# A minibinder against a TUDOR domain-containing protein

The target was Hypervirulence associated protein TUDOR domain-containing protein.

Target sequence: MAFSTGDRVQWNTPQGPTQGTVRSTHTDEFEFKGQTFKATDDDPVHEVESEKTGSQAAHHASALEAAPED

Starting binder sequence: ESFLDVFRRKIKQYNSIKNEELRNKISTEISWLNELIDEFEKKGMSKRELRKELMLYYRSFSRKFPGNPEAREIKELFRRILRALQ

All structures and binding effects described here were computed, and none was measured.

## Binder helix 2 and its neighbours

The first mutant combined p.Lys12Asn, in a loop, with p.Asp38Leu, in helix 2. The pair was predicted to disfavor binding relative to the starting design, which remained the reference, meaning the best design so far. Both mutations removed a charge, but neither design could be placed reliably on the target, so no contact explained the result.

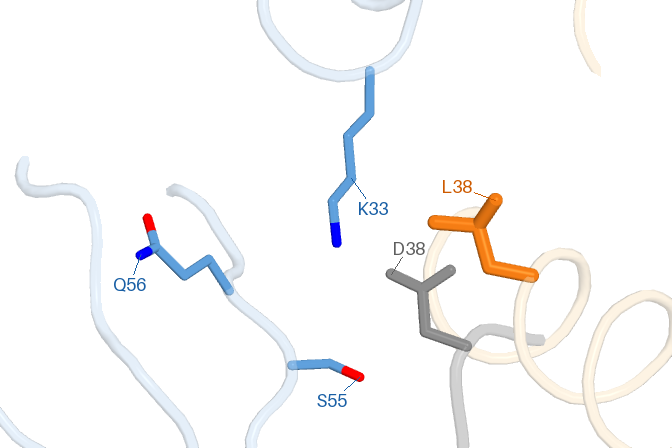
Binder p.Asp38Leu near target Lys33, Ser55 and Gln56, with the old side chain in gray, the new one in orange and target residues in blue. These views use one predicted model apiece and draw its polar contacts as dashes; the text follows the consensus of the predictions, so the two can differ.

In helix 2, p.Ile30Thr was computed to reduce affinity. The binding geometry was still uncertain. Threonine is smaller and more polar than isoleucine, so the position may have needed a nonpolar side chain.

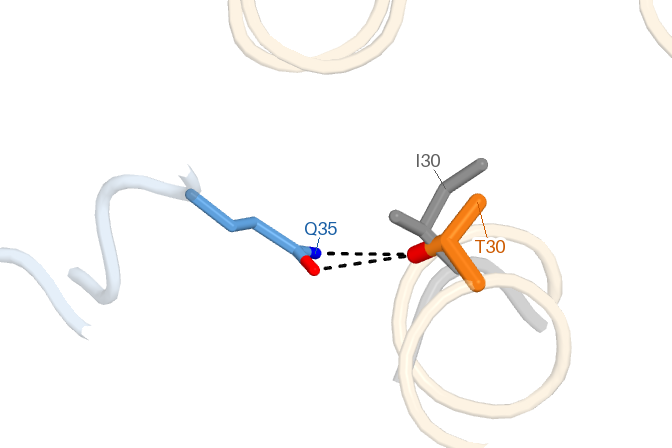
Binder p.Ile30Thr near target Gln35.

The helix 2 mutant carrying p.Ser31Leu and p.Glu35Tyr was compared with the reference, and its predicted binding was worse. Both side chains grew and a negative charge disappeared, but with no dependable model of the complex the cause stayed open.

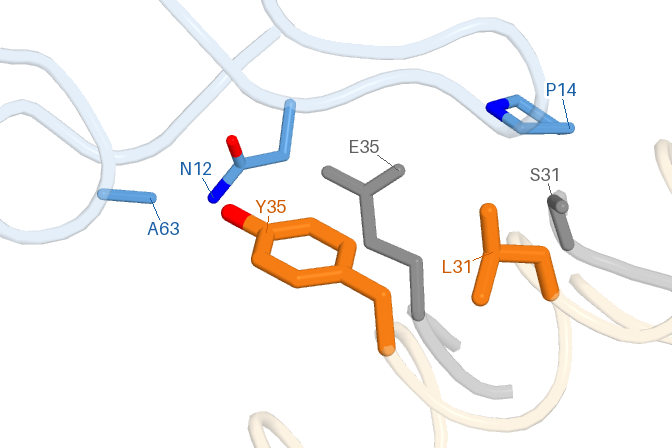
Binder p.Glu35Tyr and p.Ser31Leu with target Asn12, Pro14 and Ala63, the old binder superimposed on the new pose.

Modelled binding after p.Ser27His in helix 2 and p.Ser60Lys in helix 3 was worse than that of the reference. Two serines became larger polar residues, again without a settled position on the target from which to read contacts.

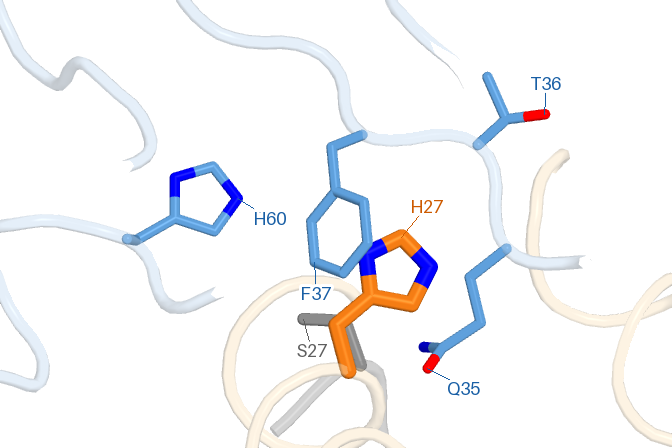
Binder p.Ser27His near target Gln35, Thr36, Phe37 and His60.

## Binder helices 2 and 3 and the target's Pro14 loop

With p.Leu56Ile and p.Ser60Phe in helix 3, the binder's predicted grip was tighter, and this mutant became the reference. The complex now had a credible arrangement, in which both new side chains rested against target Pro14. Proline's nonpolar ring suits aliphatic and aromatic partners, so a small hydrophobic patch plausibly anchored the binder. The share of each mutation was unknown.

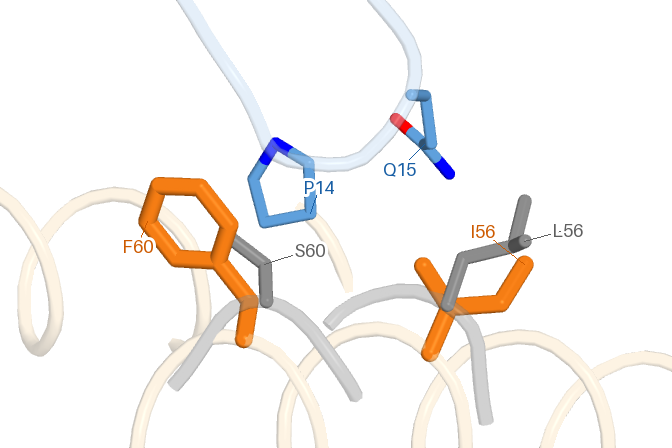
Binder p.Leu56Ile and p.Ser60Phe near target Pro14 and Gln15.

Together, p.Thr28Ile, p.Ile30Ser, p.Leu36Met and p.Phe60Tyr were predicted to disfavor binding strongly, and the binder's placement became uncertain again. In the reference, binder Ile30 lay against target Gln35 and binder Phe60 against target Pro14. Binder Thr28 only grazed target His59 and Ala63, and binder Leu36 had no consistent partner. Adding hydroxyls at the two packing positions may have been costly, though no mutation was isolated.

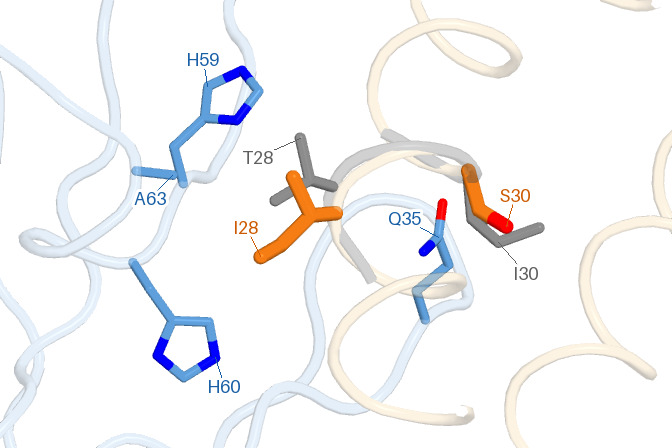
Binder p.Thr28Ile and p.Ile30Ser near target Gln35, His59, His60 and Ala63.

The helix 2 pair p.Arg23His and p.Trp32Asn enhanced computed affinity and was carried forward. Binder Arg23 had brushed target Thr36, whereas the histidine packed against target Lys38. Binder Asn32 gave up the tryptophan's packing with target Asn12 and Pro14, but kept the contact with Thr13 and the hydrogen bond to the Asn12 backbone, and added a bond to target Trp11. A compact amide may have suited these polar groups better than a bulky ring. Elsewhere, binder Asn24 met target His60, and binder Glu35 exchanged a hydrogen bond to target His59 for bonds to Ser50 and Thr53.

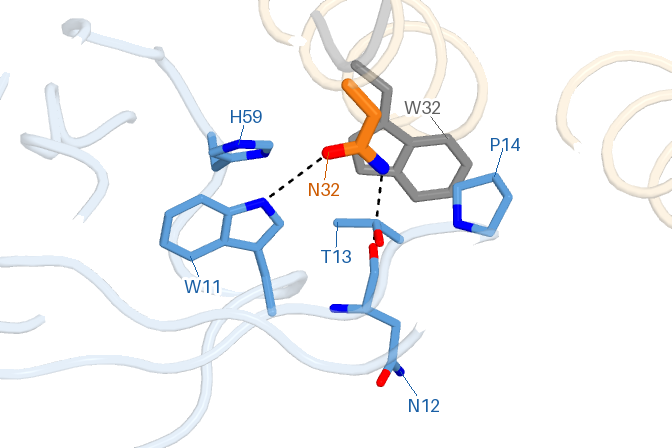
Binder p.Trp32Asn near target Trp11, Asn12, Thr13 and Pro14.

## Around target residues 34 to 38

The mutant with p.Glu20Ala and p.Leu36Gln, both in helix 2, was predicted to bind worse than the reference. Binder Glu20 had lain against target Lys38, and alanine lost that contact. Binder position 36 only skimmed target Gln15 with either side chain. Removing an acid from beside a lysine seemed the likelier cause, although the two mutations were not separated.

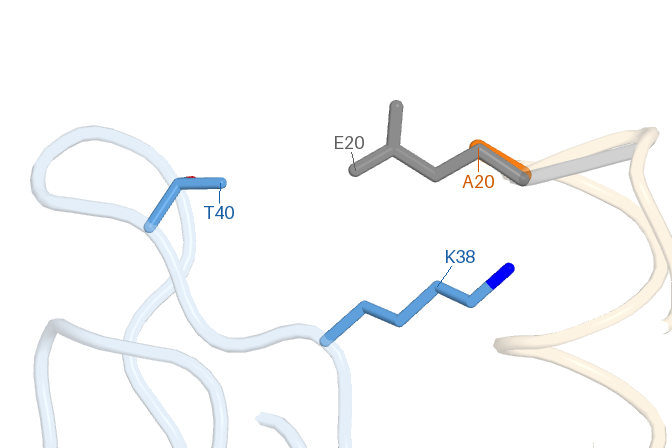
Binder p.Glu20Ala near target Lys38 and Thr40.

After p.Asn15Gln in the loop and p.His23Tyr in helix 2, computed binding was poorer than that of the reference. Binder Asn15 had hydrogen-bonded to the backbone of target Gly34 and Thr36, and to the Thr36 side chain. The longer glutamine kept the Gly34 bond but lost Thr36. Binder Tyr23 bonded to that threonine's backbone, while giving up the histidine's packing with target Lys38. The new bond apparently did not repay the losses.

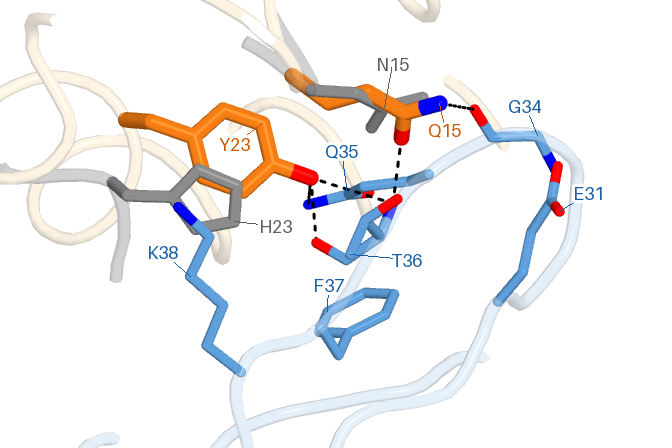
Binder p.Asn15Gln and p.His23Tyr near target Gly34, Gln35, Thr36 and Lys38.

The mutations p.Ser31Trp, p.Asn32Gly, p.Lys42Phe and p.Lys43Met gave a far looser predicted grip, with no trustworthy placement. All four helix 2 residues had made hydrogen bonds: binder Ser31 to the target Ala58 backbone, Asn32 to target Trp11 and the Asn12 backbone, Lys42 to target Ser55, and Lys43 to the target Lys52 backbone. The replacements probably could not reproduce this polar network, and glycine may also have destabilized the helix.

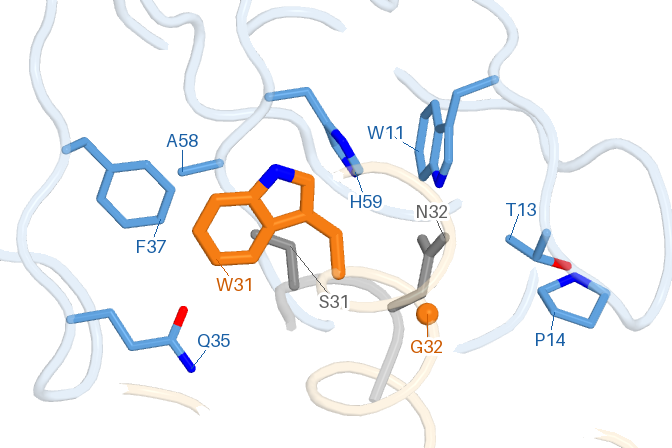
Binder p.Ser31Trp and p.Asn32Gly near target Trp11, Thr13, Phe37 and Ala58.

On its own, p.Ile30Val was predicted to favor binding, and it entered the reference. Valine, one carbon smaller and still nonpolar, kept the packing against target Gln35. Binder Thr28 gained packing and a hydrogen bond with target His59, and the binder Ser31 backbone bonded to target Gln35. In exchange, binder Ser27 left target Phe37, and binder Glu35 lost its bonds to target Ser50 and Thr53. The smaller side chain may have let helix 2 settle differently without the polarity that threonine had brought.

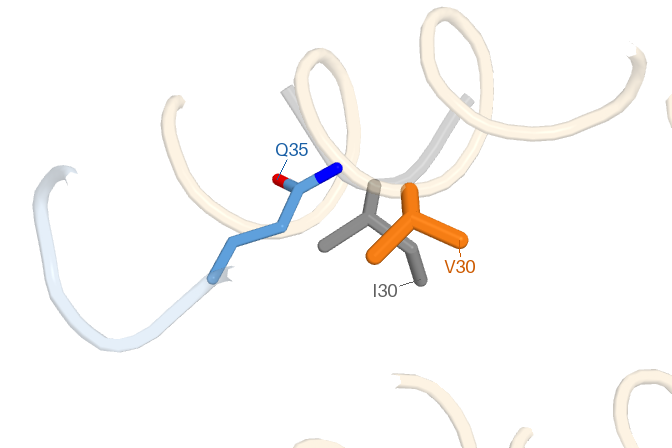
Binder p.Ile30Val near target Gln35.

The combination of p.Ser27Lys and p.Val30Gln sharply reduced modelled affinity and left the complex poorly defined. Both original residues had engaged target Gln35, binder Ser27 through a backbone hydrogen bond and binder Val30 through packing. Two long polar side chains may have crowded a place where the helix approached the target closely.

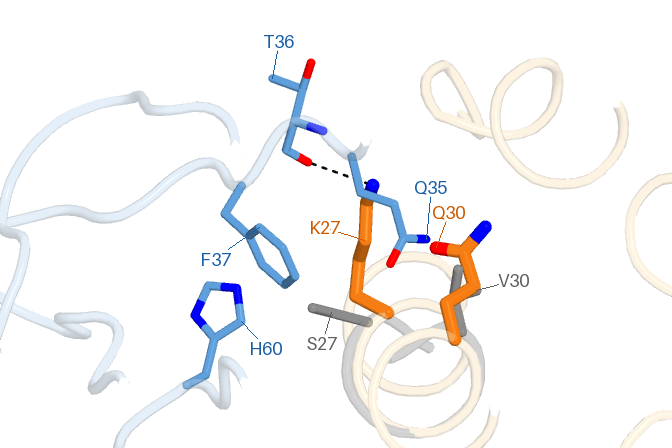
Binder p.Ser27Lys and p.Val30Gln near target Gln35, Thr36, Phe37 and His60.

The loop mutant p.Asn15Ile was set against the reference, and its computed binding was worse. Asparagine had bonded to the backbone of target Gly34 and Thr36 and packed against Gln35 and Thr36. Isoleucine, whose side chain cannot form hydrogen bonds, made only glancing contact with target Gln35. Binder Glu35 regained its bonds to target Ser50 and Thr53, but this apparently did not compensate for the missing amide.

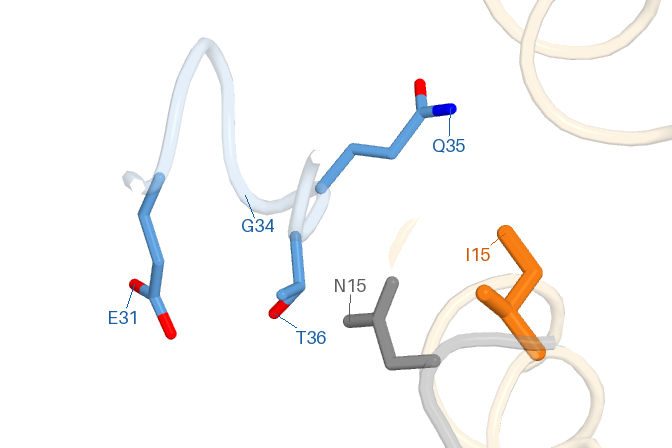
Binder p.Asn15Ile near target Glu31, Gly34, Gln35 and Thr36.

Predicted binding after p.Glu20Thr, p.Ser27Tyr, p.Ser31Arg and p.Glu53Asp was far worse than that of the reference, and no reliable complex emerged. Binder Glu20 had touched target Lys38, and binder Glu53, in helix 3, had bonded to target Gln15. The two serines had bonded to target Gln35 and, for Ser31, the Ala58 backbone. Bulk at the serine positions was a plausible cause, as was shorter reach at the other two.

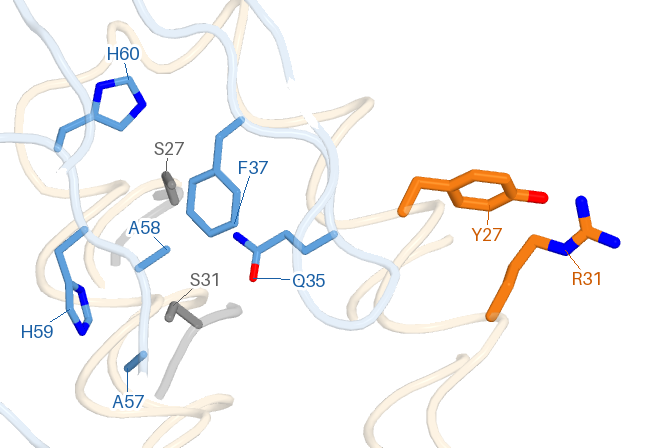
Binder p.Ser31Arg and p.Ser27Tyr with target Gln35, Phe37, Ala58 and His60, the mutant superimposed on the earlier design's pose.

## The binder loop and target Gln15 and His60

With p.Gln13Ala, p.Tyr14Arg, p.Tyr57His and p.Ile81Val, the modelled grip was far tighter, and all four mutations were kept. The binder shifted on the target. In helix 3, His57 preserved the tyrosine's packing against target Pro14 and added a hydrogen bond to target Gln15, a double role suited to a small polar ring. In the loop, binder Ala13 made a backbone bond to target Gln35, where the glutamine had lacked a stable partner.

Binder Arg14 lost the tyrosine's contact with target Gln35, and position 81 in helix 4 had no lasting target contact before or after. Binder Ser27 returned to target Phe37 and binder Glu35 bonded again to target Ser50 and Thr53, while binder Asn15 lost its bonds to the target backbone. No single mutation could be credited.

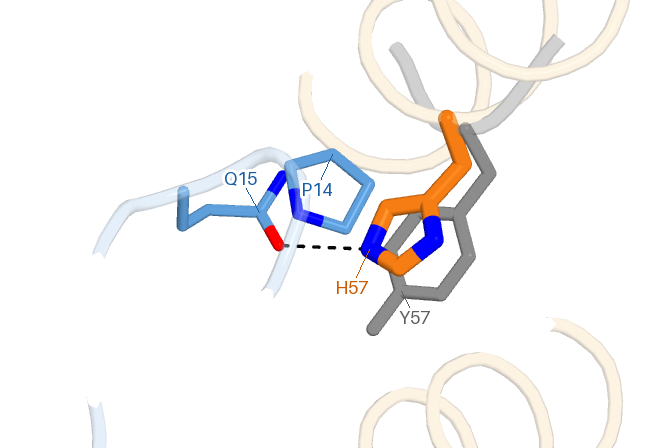
Binder p.Tyr57His near target Pro14 and Gln15.

The set p.Lys12Glu, p.Ala13Val, p.Glu20Ser and p.Asn24His was computed to disfavor binding heavily. Binder positions 12 and 20 lost their faint contacts, and Val13 lacked the backbone bond to target Gln35. Binder His24 still packed against target His60, but hydrogen-bonded to target Asp43 instead of His60. Binder Asp38 also lost its bond to target Ser55, suggesting a disturbance that spread along helix 2.

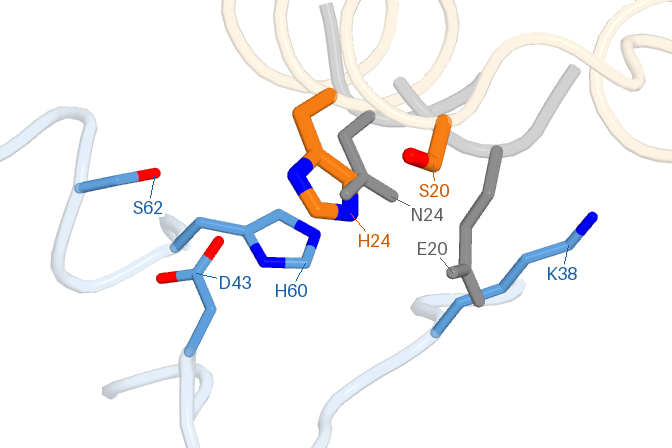
Binder p.Asn24His and p.Glu20Ser near target Lys38, Asp43 and His60.

Combining p.Asn15Thr, p.His23Tyr, p.Asn24Tyr and p.Glu39Lys greatly reduced predicted affinity. Binder Tyr23 gained hydrogen bonds to target His60 and the Lys38 backbone. However, binder Tyr24 lacked the asparagine's bond to target His60, and binder Thr15 lacked the bond to target Thr36. Binder Lys39 lay against target Thr53, and the glutamate's salt bridge with target Lys52 was gone. These losses, perhaps with repulsion between the lysines, seemed to outweigh the gains.

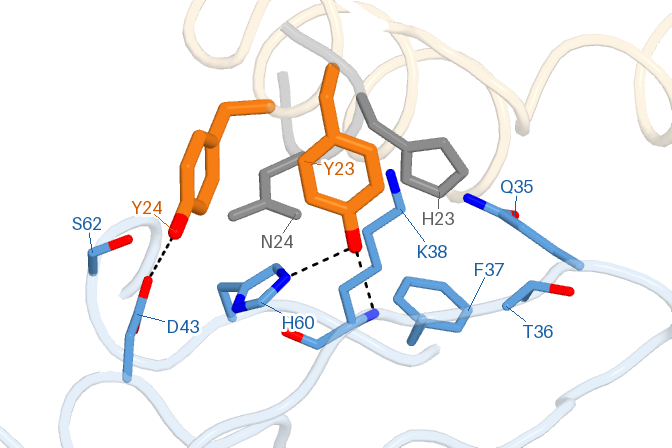
Binder p.His23Tyr and p.Asn24Tyr near target Thr36, Lys38, Asp43 and His60.

## Binder helix 2 and target residues 50 to 60

The helix 2 mutant p.Glu35Gln was compared with the reference, and its modelled binding was worse. Glutamate had hydrogen-bonded to target Ser50 and Thr53, whereas glutamine bonded to the target Ser55 backbone and rested against Ala57. Because the two side chains are similar in size, the result suggested that a carboxylate was the better partner for the pair of target hydroxyls.

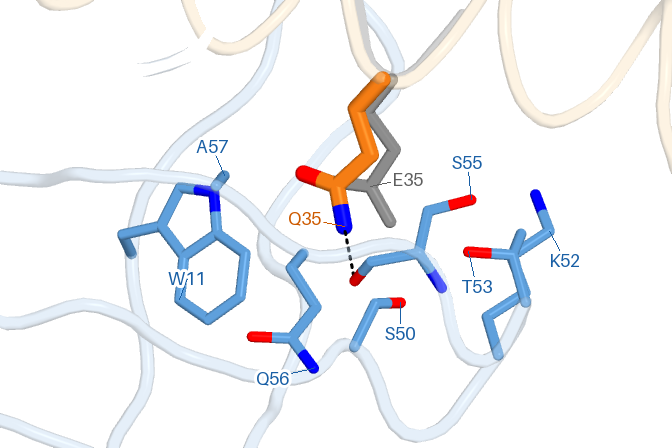
Binder p.Glu35Gln near target Ser50, Thr53, Ser55 and Ala57.

After p.Ala13Glu, p.Asn24Gln, p.Glu35Ser and p.Lys43Glu, expected binding was far worse than that of the reference. Binder position 13 lost its backbone bond to target Gln35, and binder Gln24 bonded to target Asp43 in place of His60. The short binder Ser35 only brushed target Ala57, leaving Ser50 and Thr53. Binder Glu43 lost the lysine's bond to the target Lys52 backbone, probably because a carboxylate cannot donate one. Any of these changes could have contributed.

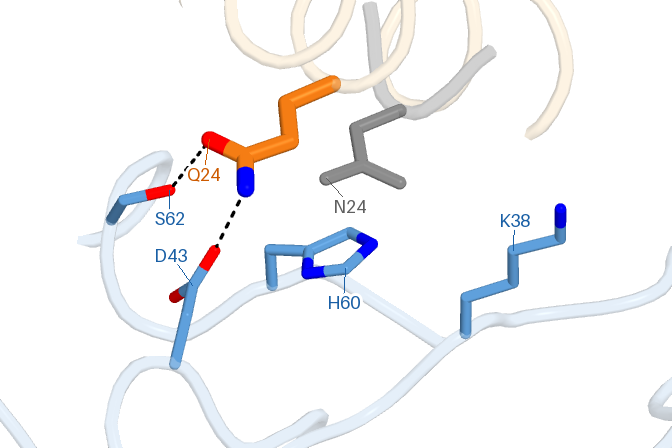
Binder p.Asn24Gln near target Lys38, Asp43 and His60.

## The interface as a whole

The best design carried p.Gln13Ala, p.Tyr14Arg, p.Arg23His, p.Ile30Val, p.Trp32Asn, p.Leu56Ile, p.Tyr57His, p.Ser60Phe and p.Ile81Val. It was predicted to bind far better than the starting design, through a confidently modelled interface.

Final binder sequence: ESFLDVFRRKIKARNSIKNEELHNKISTEVSNLNELIDEFEKKGMSKRELRKELMIHYRFFSRKFPGNPEAREIKELFRRVLRALQ

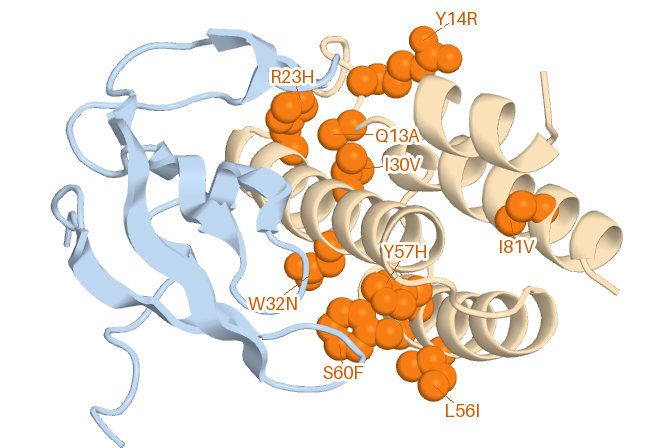
The whole final complex, with the target in pale blue, the binder in pale orange and side chains that differ from the start as orange spheres.

The predictions favored a compact packing patch around target Pro14, supplied by binder Ile56, His57 and Phe60, with binder Glu53 and His57 hydrogen-bonding to target Gln15. Along helix 2 they favored a mostly polar face: His23 against target Lys38, a short amide at 24 for target His60, another at 32 for target Trp11 and Asn12, and glutamate at 35 for target Ser50 and Thr53. Binder Asp38 and Glu39 paired with target Lys33 and Lys52, respectively, while binder Lys42 and Lys43 bonded to target Ser55 and the Lys52 backbone.

Near target Gln35, Thr36 and Phe37, the predictions favored small binder residues: alanine at 13, asparagine at 15, serine at 27 and 31, and valine at 30. Single mutations argued against a polar residue at binder position 30, a hydrophobic one at 15 and loss of the charge at 35. With less certainty, because the mutations came in groups, the predictions also disfavored bulk at binder positions 27 and 31, larger side chains at 24, and charge reversal at 39 or 43.